# Minibinder substitutions against a FAS1-like dehydratase domain

The binder covers an exposed β-strand and a neighbouring patch of helices and loops on a bacterial FAS1-like dehydratase domain-containing protein. Its third strand pairs with the target strand, while its first helix lies across the patch. All structures and binding outcomes here are computed predictions, not measurements.

Target sequence: MFPLPDSYASFKIKRLLNFRSRRISVQSLQTQFPNFIGAEAEPPRVARYAVNEAMIRNWVEAHDDRNSIYVDAEAARSTGRRDVVCPPAMISTWVMAGYRRYRQVQQLRADGASEDFAYSRLLGLLDEAGYTSVVATNVEQEYFAELSPGDHVTAYFTIEAISPFKQTALGHGCFITLFKKYVDQDGKTLVEERFRLLRFKPDAQTDTKPEAQEVIA

Starting design, 92 residues: GKPLFESADAKLEKIGDKMKLTLTVIYDNGGIEYSITMPAETSKEKAKSYIDALEENMIIELKKVLSPEQVEKAKKKIKEKLKELKEEVEAQ

Substitutions always refer to the binder, and each candidate is built on and compared with the best design so far.

## 1. Y34F, T37E and E56T

If Y34F, T37E and E56T are made, binding is likely to be far poorer. Originally, strand residues Y34 and T37 hydrogen-bond to target Q141, and helix residue E56 to target H63. The candidate has no reliable pose, so the cause cannot be traced.

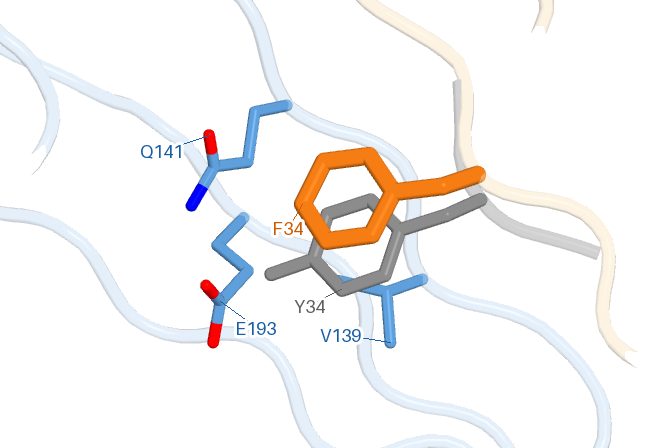
Y34F near target V139, Q141 and E193, with the old side chain gray, the new one orange and target residues blue. The close-ups each come from a single predicted structure, whose polar contacts are dashed; the description keeps to bonds found in a majority of the models.

## 2. E56R and E61D

If the binder undergoes E56R and E61D, the complex is predicted to form less readily. R56 trades glutamate's contacts with target H63 for a bond to that residue's backbone, packing on W59 and a salt bridge with D65. The shorter D61 no longer reaches target F195, and binder Y34 loses its bond to Q141. These losses may outweigh the new charge pair.

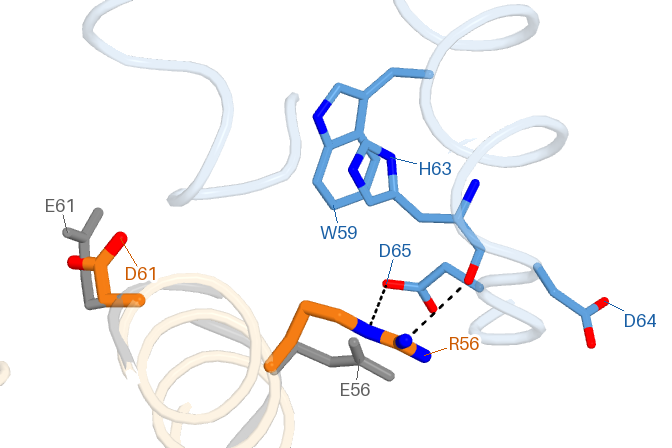
E56R and E61D with target W59, H63, D64 and D65, the old binder overlaid on the new pose.

## 3. Y27L and Y50F

This candidate carries Y27L and Y50F and falls far below the best design so far in predicted binding. No dependable pose emerges. Y50 normally rests against target P88 and Y143, whereas Y27, in the second strand, has no lasting target contact and may support the fold instead.

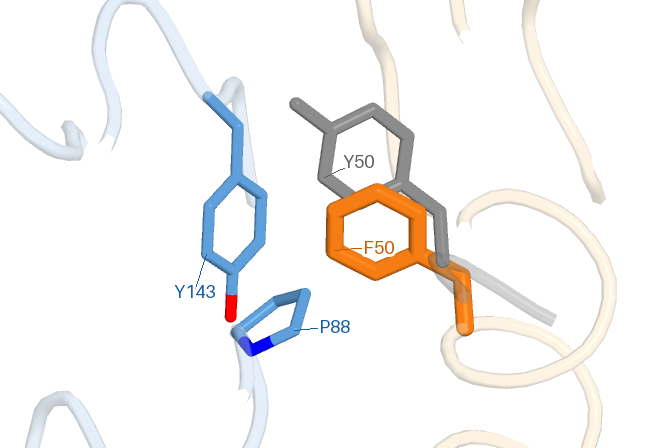
Y50F beside target P88 and Y143.

## 4. E33L, I36Y and E61D

With E33L, I36Y and E61D installed, the binder is expected to be inferior. The strand pairing slips, moving position 33 from target T137 and V139 to V139 and Q141. Y36 keeps isoleucine's contact with target Y143, but D61 again misses F195. Binder K18 and N29 also lose target E142 and L170, respectively, so the shift appears costly.

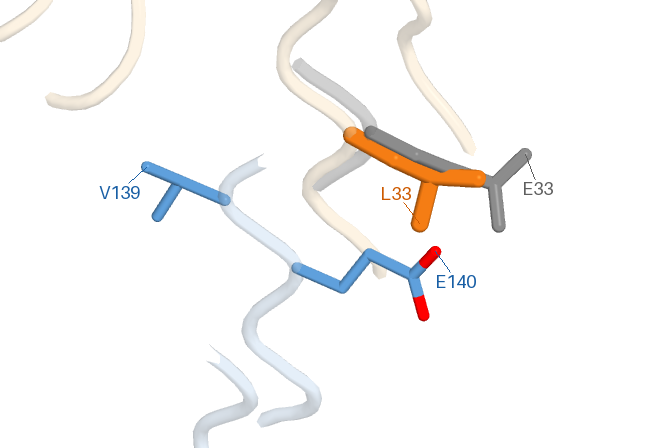
E33L near target V139 and E140, the old binder overlaid on the new pose.

## 5. S49A and A53L

If S49A and A53L are made, binding is likely to be much weaker. The small helix residues S49 and A53 sit against target P88 and A89. Leucine may be too bulky here, though the lack of a trustworthy pose leaves this uncertain.

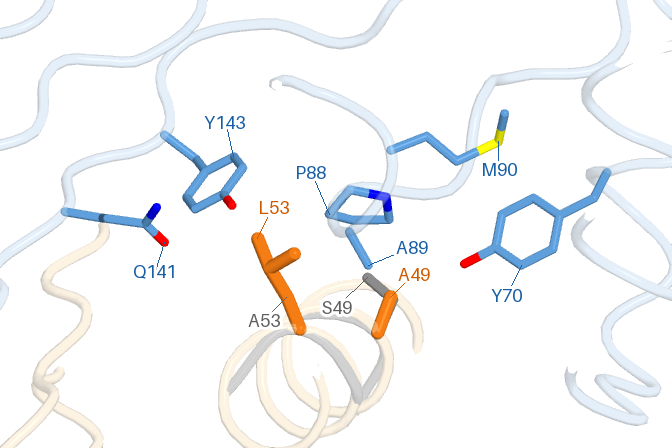
A53L and S49A, overlaid on the earlier design's pose, near target Y70, P88, A89 and Y143.

## 6. Y34H and Y50L

If the binder undergoes Y34H and Y50L, the complex is expected to form less readily. H34 stays against target V139 but gives up Q141. L50 still touches target P88 and Y143, though perhaps less snugly than a flat aromatic ring. Either substitution could be responsible.

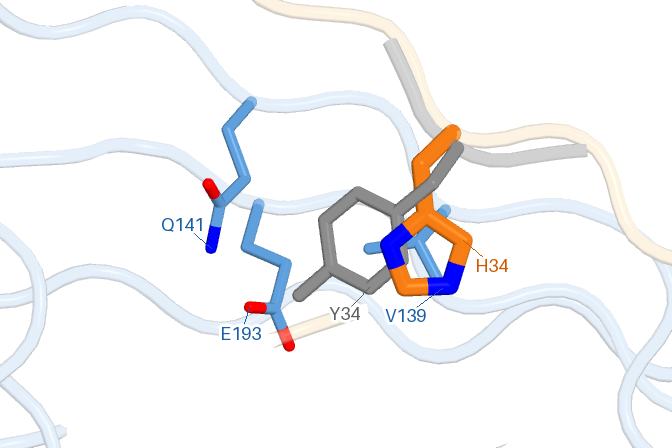
Y34H near target V139, Q141 and E193.

## 7. I36L and A53M

Carrying I36L and A53M, this candidate is predicted to bind far worse than the best design so far. It docks differently: L36 retains target Y143, but position 53 leaves A89 for I69, Y70 and P88. As with leucine, a large side chain at 53 may not fit the original arrangement.

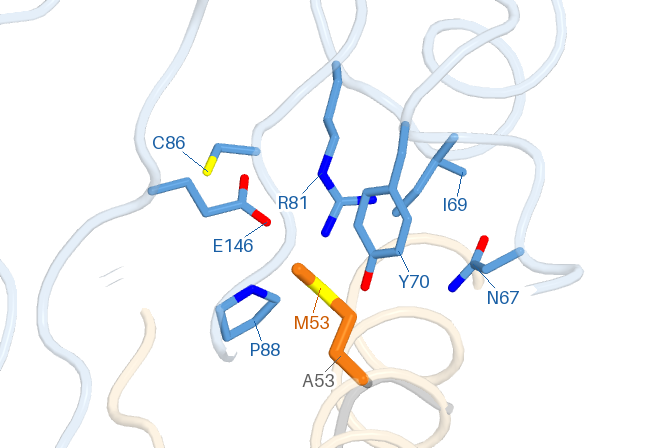
A53M near target I69, Y70 and P88, the old binder overlaid on the new pose.

## 8. I51V

With I51V installed, the design is predicted to be a superior binder, and the substitution is carried forward. Neither side chain at this helix position makes steady contact with the target, so the contacts do not explain the gain.

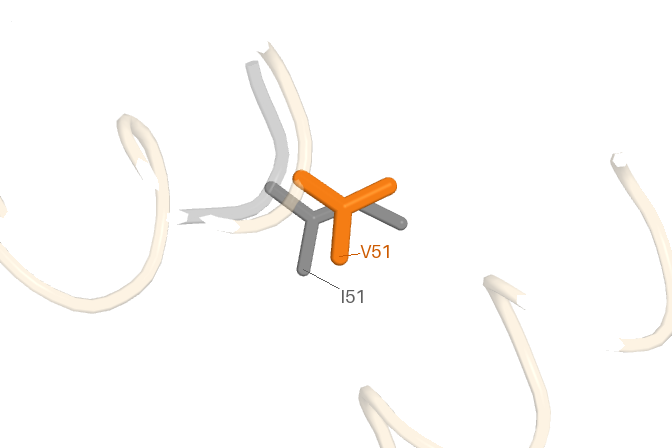
I51V, with no target residue close enough to draw.

## 9. Y34H, K46M and A53S

If Y34H, K46M and A53S are made, binding is likely to improve, and all three are kept. M46 removes a positive charge near target R81 and adds packing on P88 while retaining E146, a plausible source of the gain. S53 stays small and only grazes target A89, while H34 keeps V139 but not Q141. Elsewhere, binder S49 gains a hydrogen bond to Y70, E45 loses its salt bridge with R81, and E56 packs less against the target.

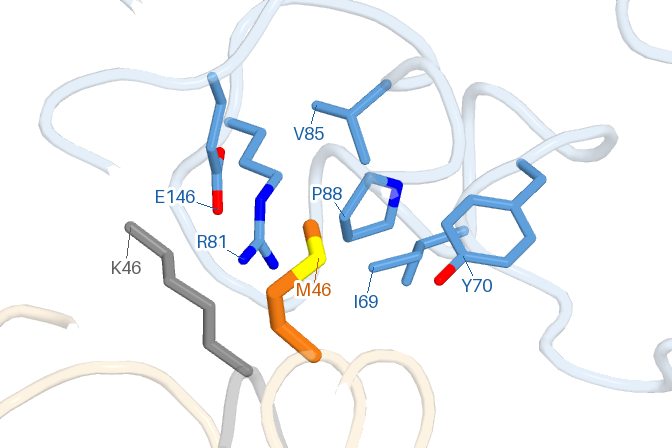
K46M among target I69, Y70, R81, V85, P88 and E146.

## 10. Y50F

If the binder undergoes Y50F alone, the complex is predicted to form about as readily, and Y50 stays. Phenylalanine covers target P88 and Y143 as tyrosine does, so the hydroxyl seems dispensable. This points toward Y27L as the problem in candidate 3, although the background has since changed.

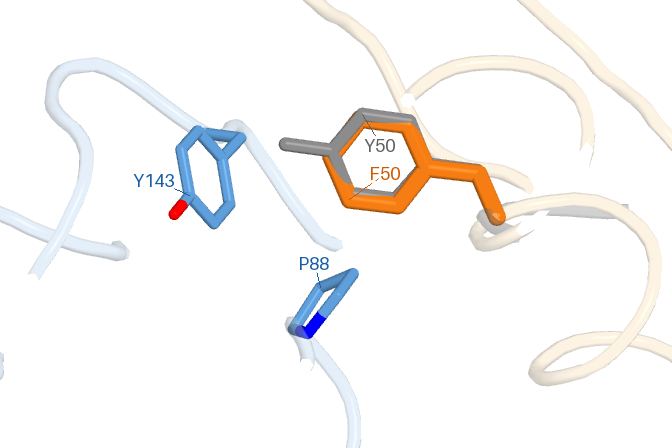
Y50F against target P88 and Y143.

## 11. N57Y

This candidate carries N57Y and roughly matches the best design so far in predicted binding, so it is not kept. Asparagine at this helix position only brushes target Q141. Tyrosine also reaches E193 but engages neither firmly.

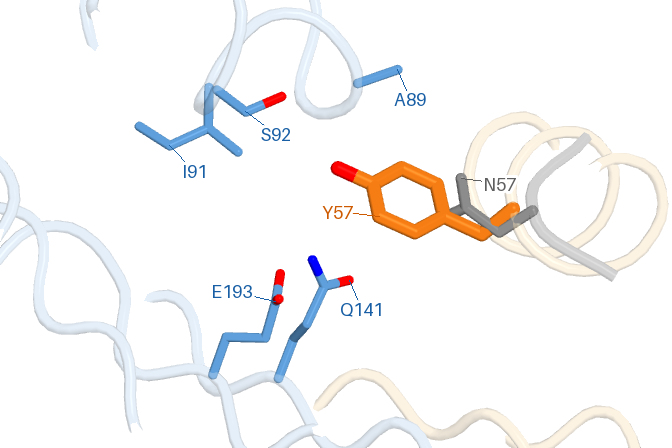
N57Y near target A89, Q141 and E193.

## 12. H34L

With H34L installed, the binder is expected to be far inferior. Both residues pack on target V139, so the contacts do not account for the drop. A flat ring with a polar group may suit this strand position better than a branched aliphatic chain.

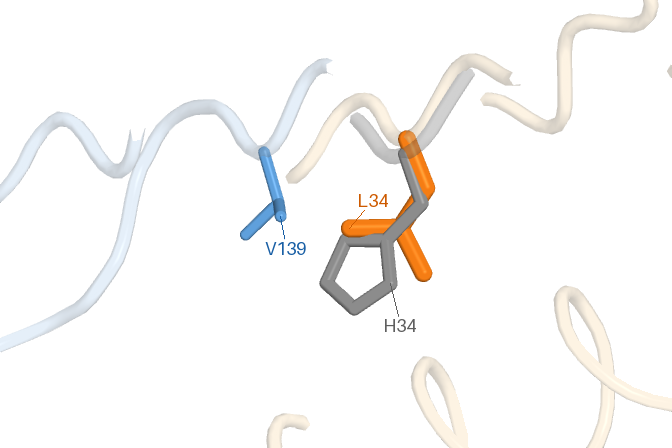
H34L beside target V139.

## 13. G31S and H34Y

If G31S and H34Y are made, binding is likely to be comparable, and neither is kept. S31, like glycine, only skims target A136 and T137. Y34 restores the packing and hydrogen bond with target Q141 without evident benefit. That bond therefore seems optional, which makes Y50L the likelier liability in candidate 6.

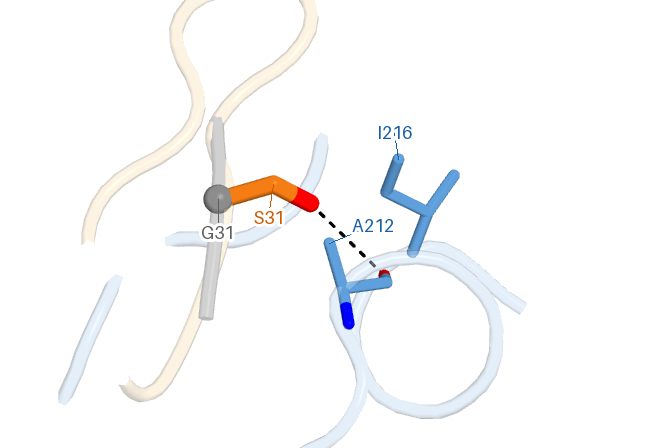
G31S near target A212 and I216.

## 14. E45I and N57Q

If the binder undergoes E45I and N57Q, the complex is predicted to form more readily, and both are carried forward. Glutamine, one methylene longer than asparagine, turns a glancing contact with target Q141 into a hydrogen bond. I45 preserves the backbone bond to target N67. Nearby, binder M46 gains I69 and K48 engages D65 and the H63 backbone, while S49 loses its bond to Y70. The credit cannot be divided between the substitutions.

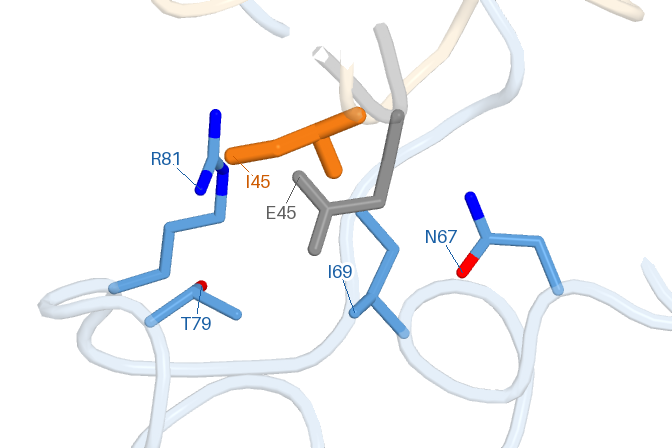
E45I near target N67, I69, T79 and R81.

## 15. E56N and E61M

Carrying E56N and E61M, this candidate underperforms the best design so far in predicted binding. N56 loses the hydrogen bond to target H63, while M61 adds V139 to its packing on A136 and F195. The pose shifts, and the recently gained contacts of binder M46 and K48 disappear. The extra packing apparently does not compensate.

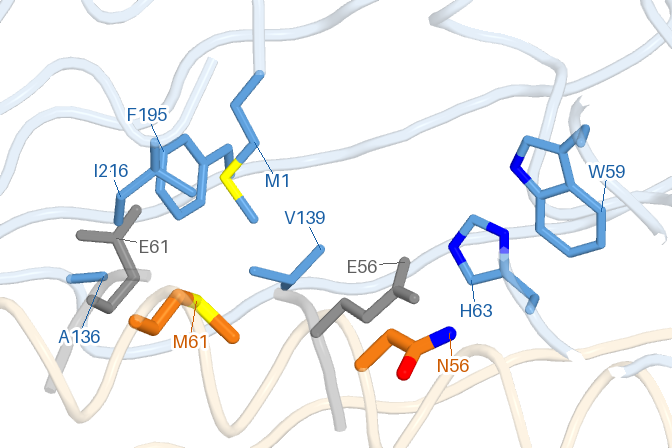
E61M and E56N with target W59, H63, A136, V139 and F195.

## 16. K18L, M46F and D52G

With K18L, M46F and D52G installed, the binder is expected to be about equivalent, and none is kept. L18 gives up the salt bridge with target E142. F46 extends methionine's packing to target V85, and G52 removes a negative charge near D65, while binder S53 loses its packing on A89. Gains and losses may cancel.

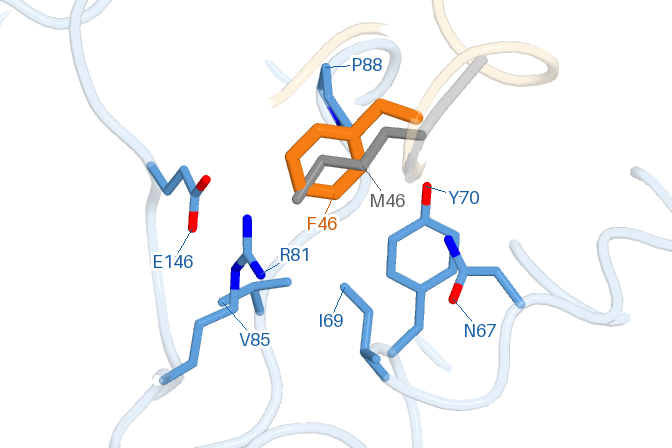
M46F among target I69, Y70, V85, P88 and E146.

## What the predictions favor

The best design overall is candidate 14, which combines Y34H, E45I, K46M, I51V, A53S and N57Q. It has a confidently modelled interface and is predicted to bind far better than the starting design.

Final sequence: GKPLFESADAKLEKIGDKMKLTLTVIYDNGGIEHSITMPAETSKIMAKSYVDSLEEQMIIELKKVLSPEQVEKAKKKIKEKLKELKEEVEAQ

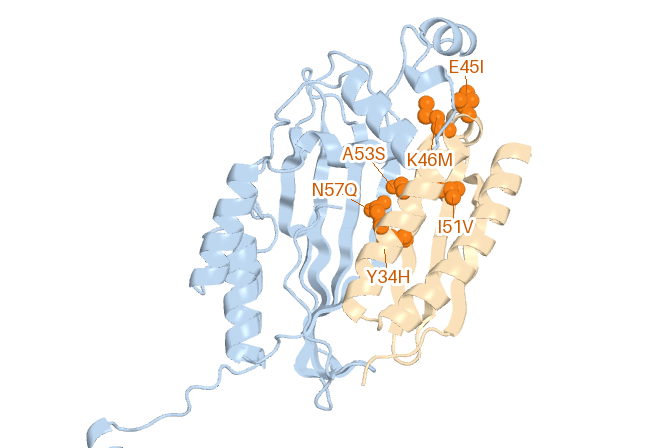
The final complex, with the target pale blue, the binder pale orange and side chains that differ from the start as orange spheres.

Along the strand, the predictions favor keeping the backbone pairing of binder E33, S35 and T37 with target T137, V139, Q141 and Y143. Binder position 34 suits histidine or tyrosine over target V139, and I36 supplies packing on Y143.

Along the binder helix, they favor methionine or phenylalanine at 46 for the patch around target I69, Y70 and P88, and an aromatic ring at 50 against P88 and Y143. Small residues at 49 and 53 suit the close approach to target P88 and A89. Binder E56 and Q57 offer hydrogen bonds to H63 and Q141, and E61 is long enough to reach F195. Valine is preferred to isoleucine at 51, for reasons the interface does not reveal.

The clearest thing to avoid is leucine at 34. Bulk at 53, leucine at 27 or 50, and replacing E56 or E61 also accompany weaker predicted binding, though each appears only alongside other substitutions.